The starting design is a 126-residue nanobody directed at a bacterial 50S ribosomal protein, L28, and it sits against the target with all three CDR loops in contact. Every structure and binding effect described here is computed, not measured.

Target sequence: MASKKRRAWKAFRVDSKGRLRFMFHPHQGTTVVPFGVWLKTKARWVRNPGKRRGKAFRSGFHCFLNKQRMATFKKVTKKEYLVLPVWVRGLRPKPRTIVNAYLAQELYVPRRRRDD

Starting nanobody: EVQLVESGGGLVQPGGSLRLSCAASGRTSSIFWMAWFRQAPGQEREFVAGIFWEFGSTLYADSVRGRFTNSRDNSKNTLYLQMNSLRAEDTAVYYCAAIDGTDGIRLFNYRKYNYWGQGTLVTVSS

A model of the two together, with the target as the first chain:
Amino acid sequence: MASKKRRAWKAFRVDSKGRLRFMFHPHQGTTVVPFGVWLKTKARWVRNPGKRRGKAFRSGFHCFLNKQRMATFKKVTKKEYLVLPVWVRGLRPKPRTIVNAYLAQELYVPRRRRDD
Amino acid sequence: EVQLVESGGGLVQPGGSLRLSCAASGRTSSIFWMAWFRQAPGQEREFVAGIFWEFGSTLYADSVRGRFTNSRDNSKNTLYLQMNSLRAEDTAVYYCAAIDGTDGIRLFNYRKYNYWGQGTLVTVSS
Repeated sequence: MASKKRRAWKAFRVDSKGRLRFMFHPHQGTTVVPFGVWLKTKARWVRNPGKRRGKAFRSGFHCFLNKQRMATFKKVTKKEYLVLPVWVRGLRPKPRTIVNAYLAQELYVPRRRRDD
Repeated sequence: EVQLVESGGGLVQPGGSLRLSCAASGRTSSIFWMAWFRQAPGQEREFVAGIFWEFGSTLYADSVRGRFTNSRDNSKNTLYLQMNSLRAEDTAVYYCAAIDGTDGIRLFNYRKYNYWGQGTLVTVSS
């Protein structure tokens, strides 16, 4: 049974040409964020940054389920980013997060705000 | 349809300040991203500052970072550009522009914007 899509919010970097880029592993190496298509995560085991002995967890697309969480995220990341509304599937809470982030198995970045 | 109307341009001395306004009307709930561009004589329109309409996340051109501040008044559907420490090279017609989607988006490319205002002239002269 396919998971239902859900609205979420996701942070992106902006490159020198004004294109949106992914911020987090394993997707950080992607040059340009594909719009208007469903993406599946490149599942791998990762650790929280700065944790030598922290337990690994399955990766996914980092996102937040409500807008208020973005203020806390900004405090802890100390990076400049742009937030967009997105659709996601297959949500799991990110382990040991202080910002209540989620990891999604699938991501859709709309071409327009009302794009499904 | 979205309509954009700029105001607040004028003549100011170097080091001075101005605040530009861009009033949005029509289908404003469809706005994804709004930006200020400027055009000096003989130049193409260049990106100045932009804002993700719903959350207020901002992005600035390097030439204005630290001097200009983009902000939004949700109750008035109005985008503001506070311009401080103005310099002669800031002289230009300033345009408000908007995108209602992300298809082919290049935030710094004026040709990718759907809606434009008429422009407001800022002159910085000693």

Residues are numbered sequentially along each chain, with no antibody numbering scheme. The binder's CDR1 hydrogen-bonds through its backbone to target R113, part of an arginine-rich tail running from R111 to R114. In CDR2, F52 and F55 lie against a largely hydrophobic strand, target L82 to L84. CDR3 reaches from target R111 and F35 across to the turn between V14 and R19.

Each candidate adds mutations to the parent sequence, meaning the best design so far.

## Candidate 1: CDR2 and the start of CDR3

Basically, F55->Y/D100->Y/G101->R pushes predicted binding neither up nor down. The binder's Y55 keeps the old phenylalanine's contact with target W9 and adds hydrogen bonds to R7 and, through its backbone, K67. Y100 is as peripheral as the aspartate was. R101 packs against target R111 but brings positive charge close to both R111 and R112. Gains and costs may cancel, and the parent stays.

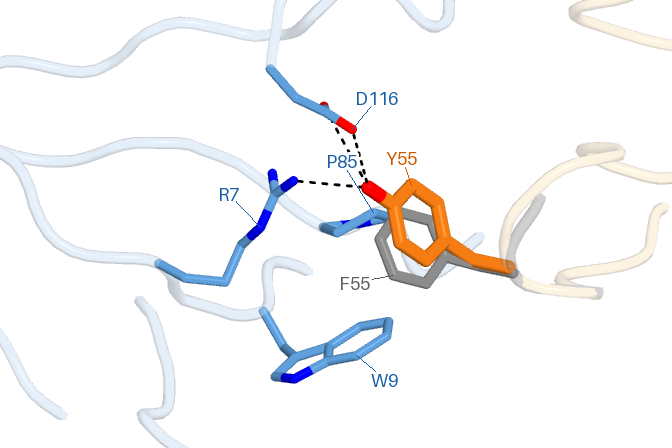
F55->Y near target R7, W9 and P85, with the old binder overlaid on the new pose, the old side chain gray, the new one orange and target residues blue. Each close-up shows one of several predicted models, with close polar atoms joined by dashes; only those that persist from model to model count as bonds in the text.

## Candidate 2: along CDR3

One would expect the T102->P/R106->N/F108->Y variant to bind about as tightly as its parent. Proline still packs on target F35 and R111 but loses the threonine's hydrogen bonds to R111. N106 removes a like-charge pairing with target R19, along with the packing there, while Y108 covers the same turn as the phenylalanine. Charge relief may offset the lost bonds, and nothing is carried forward.

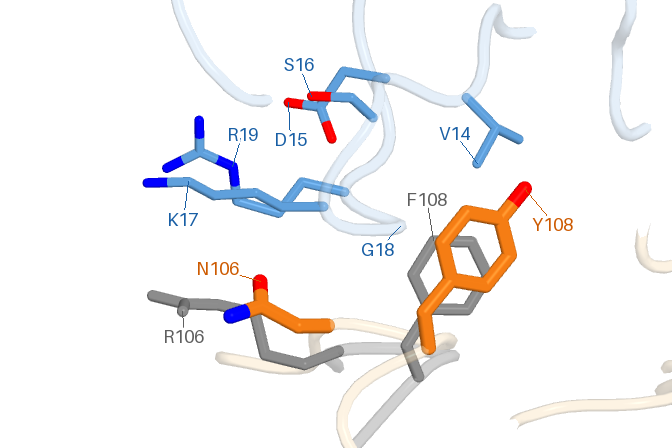
F108->Y and R106->N beside the target segment from V14 to R19.

## Candidate 3: CDR1 and CDR3

Bearing F32->V/D103->Q/L107->W, the binder is modelled to bind with roughly unchanged strength. The large W107 keeps the backbone bond to target G18 and reaches a hydrophobic patch of V14, L20, F35 and L82. However, Q103 gives up the salt bridge to target R111, and V32 only grazes the tail. The pose shifts, also breaking the salt bridge from binder E54 to target R113. This looks like a trade of charge pairing for packing, and the parent is retained.

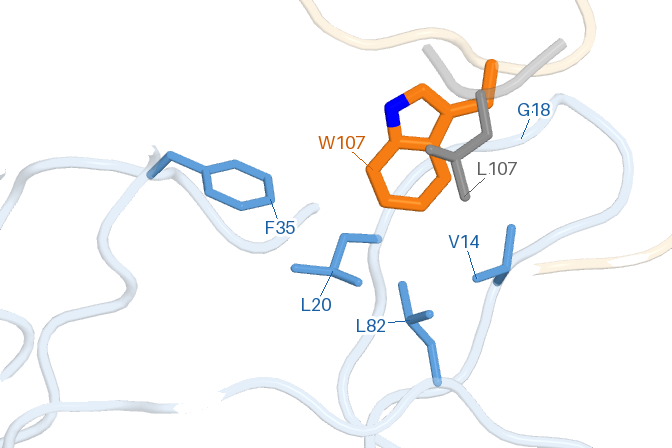
L107->W among target V14, G18, L20, F35 and L82.

## Candidate 4: positions 32, 105 and 114

Applied to this binder, F32->Y/I105->L/N114->D is predicted to be beneficial for binding. Where F32 hardly reached the target, Y32 packs against R112, and an aromatic ring with a polar tip is a natural partner for arginine. L105 takes over the isoleucine's contact with target F35, and binder D114 has no steady partner, though its charge complements a basic target.

Elsewhere, binder S57 gains packing on target V83, while T102 loosens its hold on R111. The credit cannot be assigned to any single mutation, and all three enter the new parent sequence.

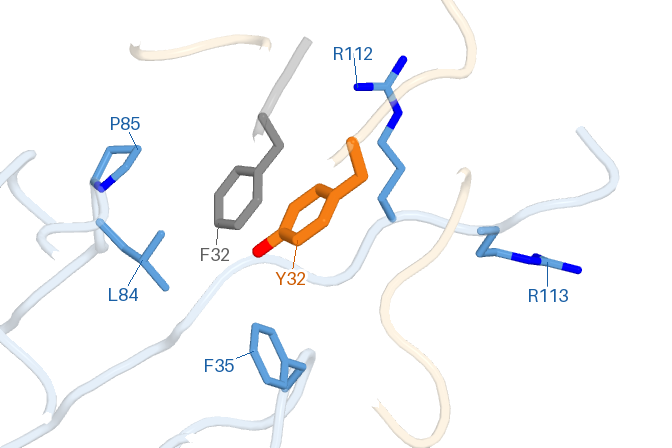
F32->Y with target F35, L84, P85, R112 and R113.

## Candidate 5: the far side of CDR3

There is reason to expect that R106->W/F108->N makes binding weaker. W106 still packs on target R19, now without the like charge. N108 hydrogen-bonds to the backbone of target S16, but of the phenylalanine's packing across S16, K17 and G18, it keeps only K17. Since tyrosine was tolerated here in candidate 2, the missing ring is a plausible cause. The parent stands.

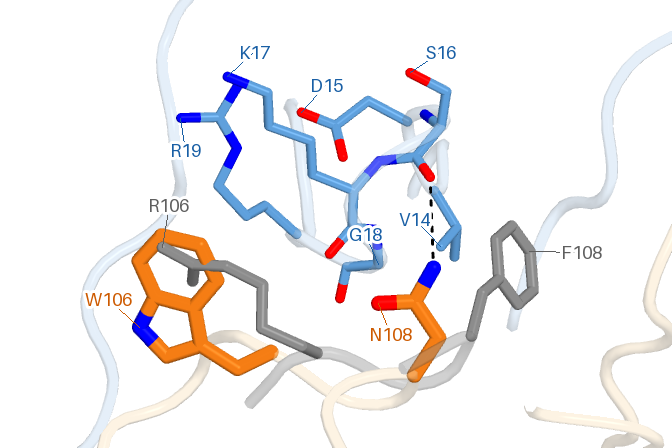
F108->N and R106->W along target V14 to R19.

## Candidate 6: positions 32 and 57

Against the target, the Y32->W/S57->I variant is predicted to perform far worse than the parent. No reliable pose emerges, so only the old contacts offer clues. Binder Y32 packed on target R112, and S57 both packed on V83 and hydrogen-bonded to its backbone. Isoleucine has no hydroxyl to offer, and both replacements need more room. Neither is kept.

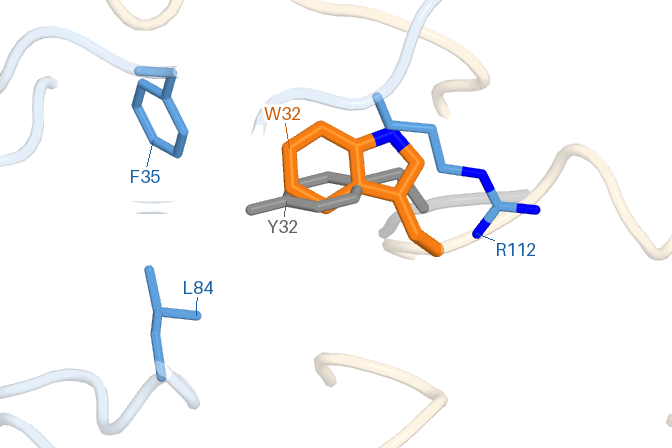
Y32->W near target F35, L84 and R112, with the variant overlaid on the parent's pose.

## Candidate 7: one change in each loop

Basically, Y32->F/S57->I/L107->K pushes predicted binding sharply downward, and the binder again cannot be placed with confidence. F32 merely restores the starting residue, which was compatible with a pose. Suspicion therefore falls on I57, shared with the previous candidate, and on K107, which replaces a leucine resting on target G18 with a positive charge on an already basic surface. The parent is unchanged.

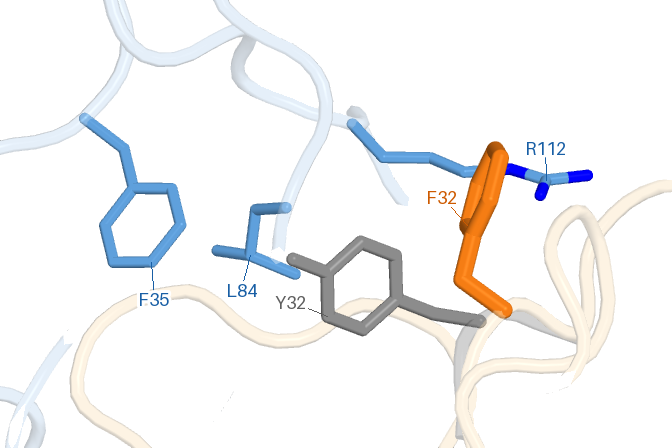
Y32->F near target F35, L84 and R112, with the variant superimposed on the parent's pose.

## Candidate 8: three aromatic positions

One would expect the Y32->E/F55->Q/F108->R variant to bind much more weakly than the parent. The rings it removes packed on three separate parts of the target: Y32 on R112, F55 on W9, K67 and V83, and F108 on S16 to G18. Flexible polar side chains probably cannot replace those flat surfaces, but with no dependable pose this remains an inference. The variant is dropped.

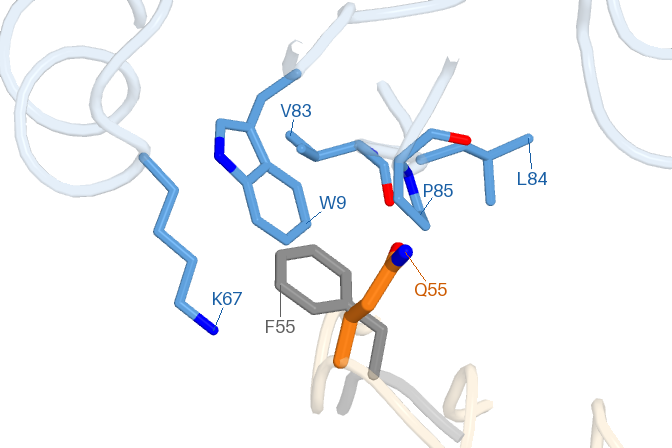
F55->Q near target W9, K67 and V83 to P85, with the variant placed on the parent's pose.

## Candidate 9: positions 100 and 101

Bearing D100->T/G101->S, the binder is predicted to bind the target much more strongly. G101 only brushed target R112, whereas S101 hydrogen-bonds to its backbone and packs on R114. T100, like the aspartate before it, stays at the edge of the contact.

Other parts of the binder also engage: the backbone of S30 bonds to target R112, that of F55 bonds to K67, and framework R65 packs on E80. A small hydroxyl side chain may let CDR3 approach the tail's main chain closely, though the two mutations are not tested separately. Both join the parent sequence.

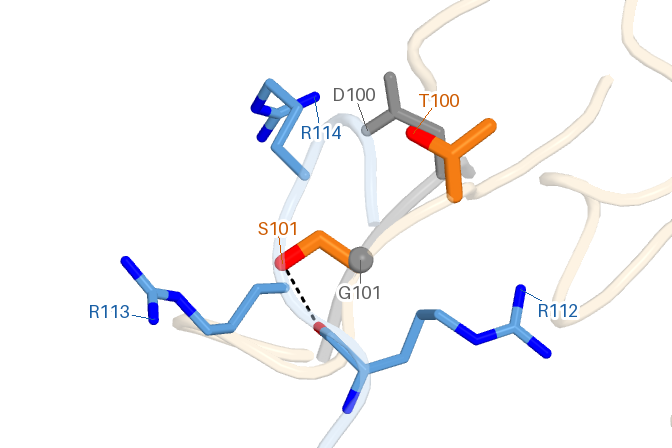
D100->T and G101->S beside target R112, R113 and R114.

## Candidate 10: three peripheral positions

Applied to this new parent, I31->Y/T58->W/T100->W is predicted to be highly detrimental to binding. All three original residues touched the target only lightly, and the large rings gain no firm contact. Meanwhile, binder S30 and S101 lose their hydrogen bonds to target R112, and S57 loses its packing on V83. Bulk at the rim may be displacing useful neighbors, so the parent stays.

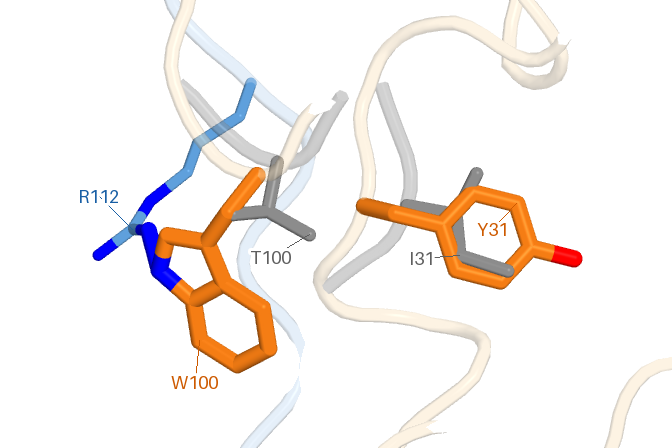
I31->Y and T100->W near target R112, with the old binder overlaid on the new pose.

## Candidate 11: positions 29, 101 and 107

There is reason to expect that S29->N/S101->R/L107->G makes binding much weaker. R101 exchanges the serine's bond to the target R112 backbone for packing amid the like charges of R111 and R112. G107 keeps the backbone bond to target G18 but has no side chain to pack there or on V14. N29 gains a backbone bond to target R113, while S30 and T102 lose backbone bonds to R112.

Arginine at 101 was tolerated in candidate 1, but there it replaced a glycine with no hydrogen bond to lose. These mutations are discarded.

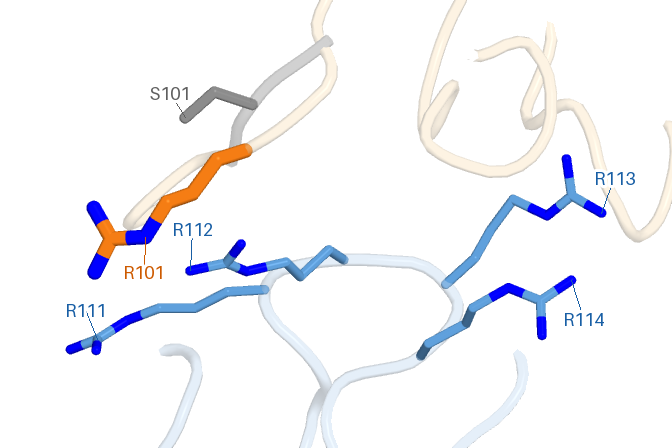
S101->R against the target tail, R111 to R114.

## Candidate 12: two serines

Against the target, the S57->I/S101->W variant is computed to perform far worse than the parent. I57 still packs on target V83, and W101 packs on R111 and R112, but each forfeits its serine's hydrogen bond to the target backbone. The backbone bonds from binder S30 and F55 disappear too. Extra nonpolar surface seems a poor substitute for those hydroxyls, and the serines remain.

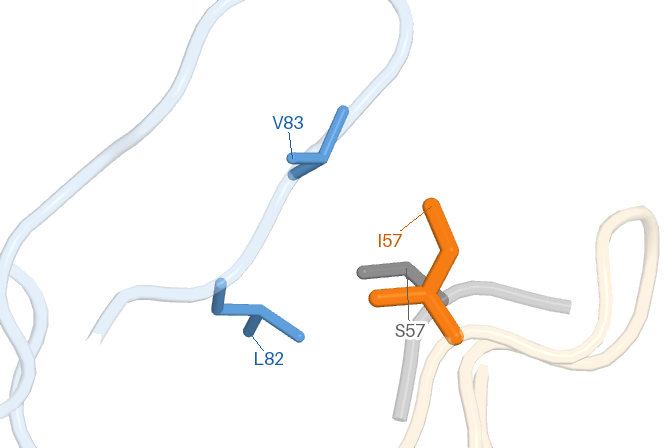
S57->I beside target L82 and V83.

## Candidate 13: positions 57, 102 and 103

Basically, S57->T/T102->R/D103->Y pushes modelled binding steeply downward. T57 retains a hydroxyl yet loses target V83, suggesting that size or branching matters here too. R102 gives up the threonine's hydrogen bonds to target R112 and its packing on F35. It and Y103 both pack on R111, but the aspartate's salt bridge is gone. A new salt bridge from binder E54 to target R113 evidently does not compensate, and the parent is kept.

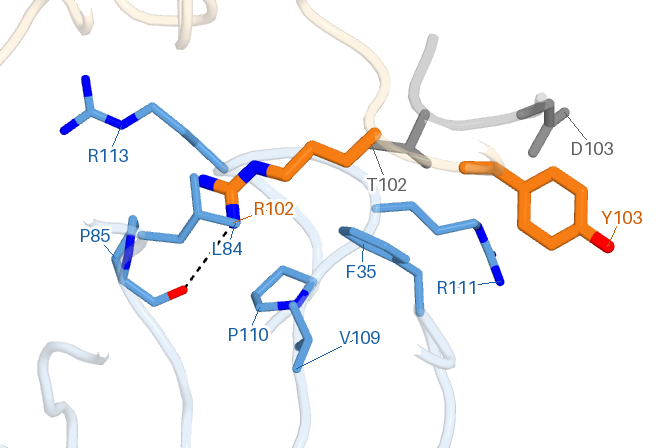
T102->R and D103->Y with target F35, P110, R111 and R113.

## Candidate 14: the CDR2 phenylalanines

One would expect the F52->Y/F55->I variant to bind far more weakly than its parent. Y52 packs on target L84 and P85 just as F52 did. I55 still touches K67 and reaches W9 and V83, but loses the P85 contact and the backbone bond to K67. Binder S30, L59 and R65 also lose contacts. The modest local changes do not fully explain so large a drop, and neither mutation is adopted.

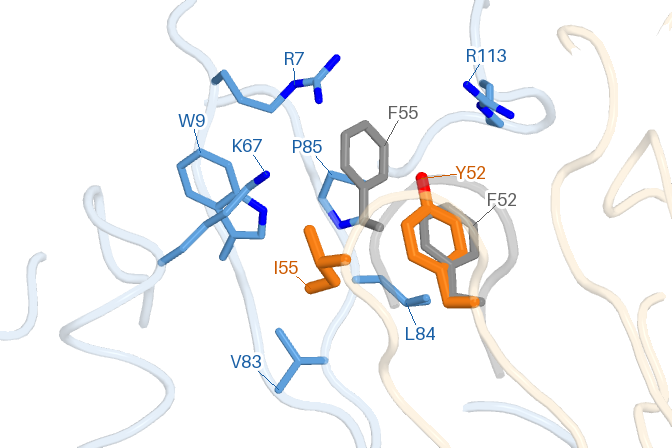
F55->I and F52->Y near target W9, K67 and V83 to P85.

## Candidate 15: positions 55, 59 and 107

Bearing F55->R/L59->I/L107->Y, the binder is expected to bind much less strongly, and it finds no convincing pose. R55 would put positive charge where the phenylalanine lay against target K67 and P85. The other mutations reshape two leucines that both packed on target V14. Because tryptophan was tolerated at 107 in an earlier parent, bulk alone is an uncertain explanation. The parent holds.

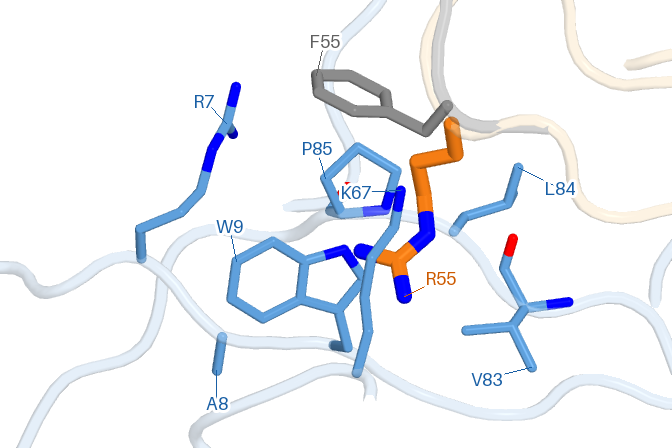
F55->R near target R7, W9, K67 and P85, with the variant overlaid on the parent's pose.

## Candidate 16: positions 31 and 101

Applied to this binder, I31->Q/S101->A is predicted to be very detrimental to binding. Position 31 only skims the target before and after. A101, essentially serine without its hydroxyl, loses the bond to the target R112 backbone and the packing on R114, and binder S30 lets go of R112 as well. This points to the hydroxyl mattering beyond small size, although Q31 may contribute. The parent is retained.

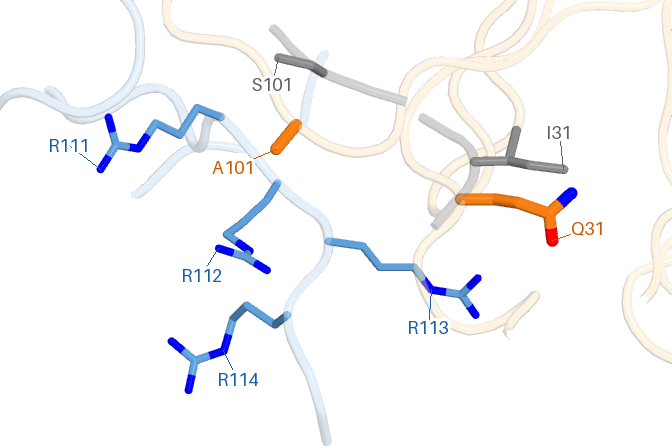
S101->A and I31->Q beside target R111 to R114.

## Candidate 17: CDR1 and position 101

There is reason to expect that R27->N/S30->Q/S101->Q makes binding weaker. N27 loses the salt bridge to target D115, and Q30 loses the backbone bond to R112. Q101 still hydrogen-bonds to R112, though no longer to its backbone, and stops packing on R114. Keeping a polar contact may explain why the drop is less severe than in the previous candidate. These mutations are also left behind.

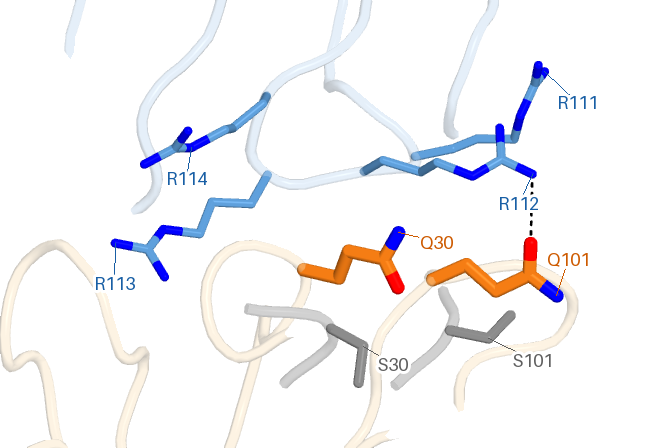
S101->Q and S30->Q beside target R111 to R114.

## The final design

The best design overall is candidate 9, which carries F32->Y/D100->T/G101->S/I105->L/N114->D relative to the start. It is predicted to bind far better than the starting nanobody, with moderate confidence in the modelled interface.

Final sequence: EVQLVESGGGLVQPGGSLRLSCAASGRTSSIYWMAWFRQAPGQEREFVAGIFWEFGSTLYADSVRGRFTNSRDNSKNTLYLQMNSLRAEDTAVYYCAAITSTDGLRLFNYRKYDYWGQGTLVTVSS

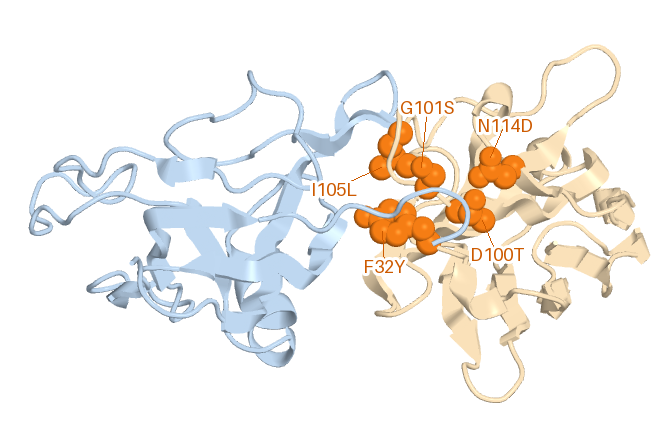
The whole final complex, with the target pale blue, the binder pale orange and side chains that differ from the start shown as orange spheres.

## What this target wants

At the target's arginine-rich tail, the predictions favor small polar residues that reach the main chain. Binder S101 and T102 hydrogen-bond to the R112 backbone, supported by the backbone of S30 and the ring of Y32. Complementary charges surround them: binder D103 pairs with target R111, binder D114 with target R114, and binder R27 with target D115.

Along the target strand, the models favor aromatic rings at binder positions 52 and 55, a serine at 57 for the V83 backbone, and W33 against L82. Framework R65 adds a salt bridge to target E80. Around target V14, G18, L20 and F35, they favor hydrophobic side chains at binder positions 59, 105 and 107, and an aromatic at 108.

The changes to avoid, on these predictions, are replacing either serine at 57 or 101, stripping out the aromatic rings, crowding the rim with large residues, and trading established contacts for positive charge near target lysines and arginines. Because mutations always come in groups, these preferences describe patterns across candidates more firmly than the effect of any one residue.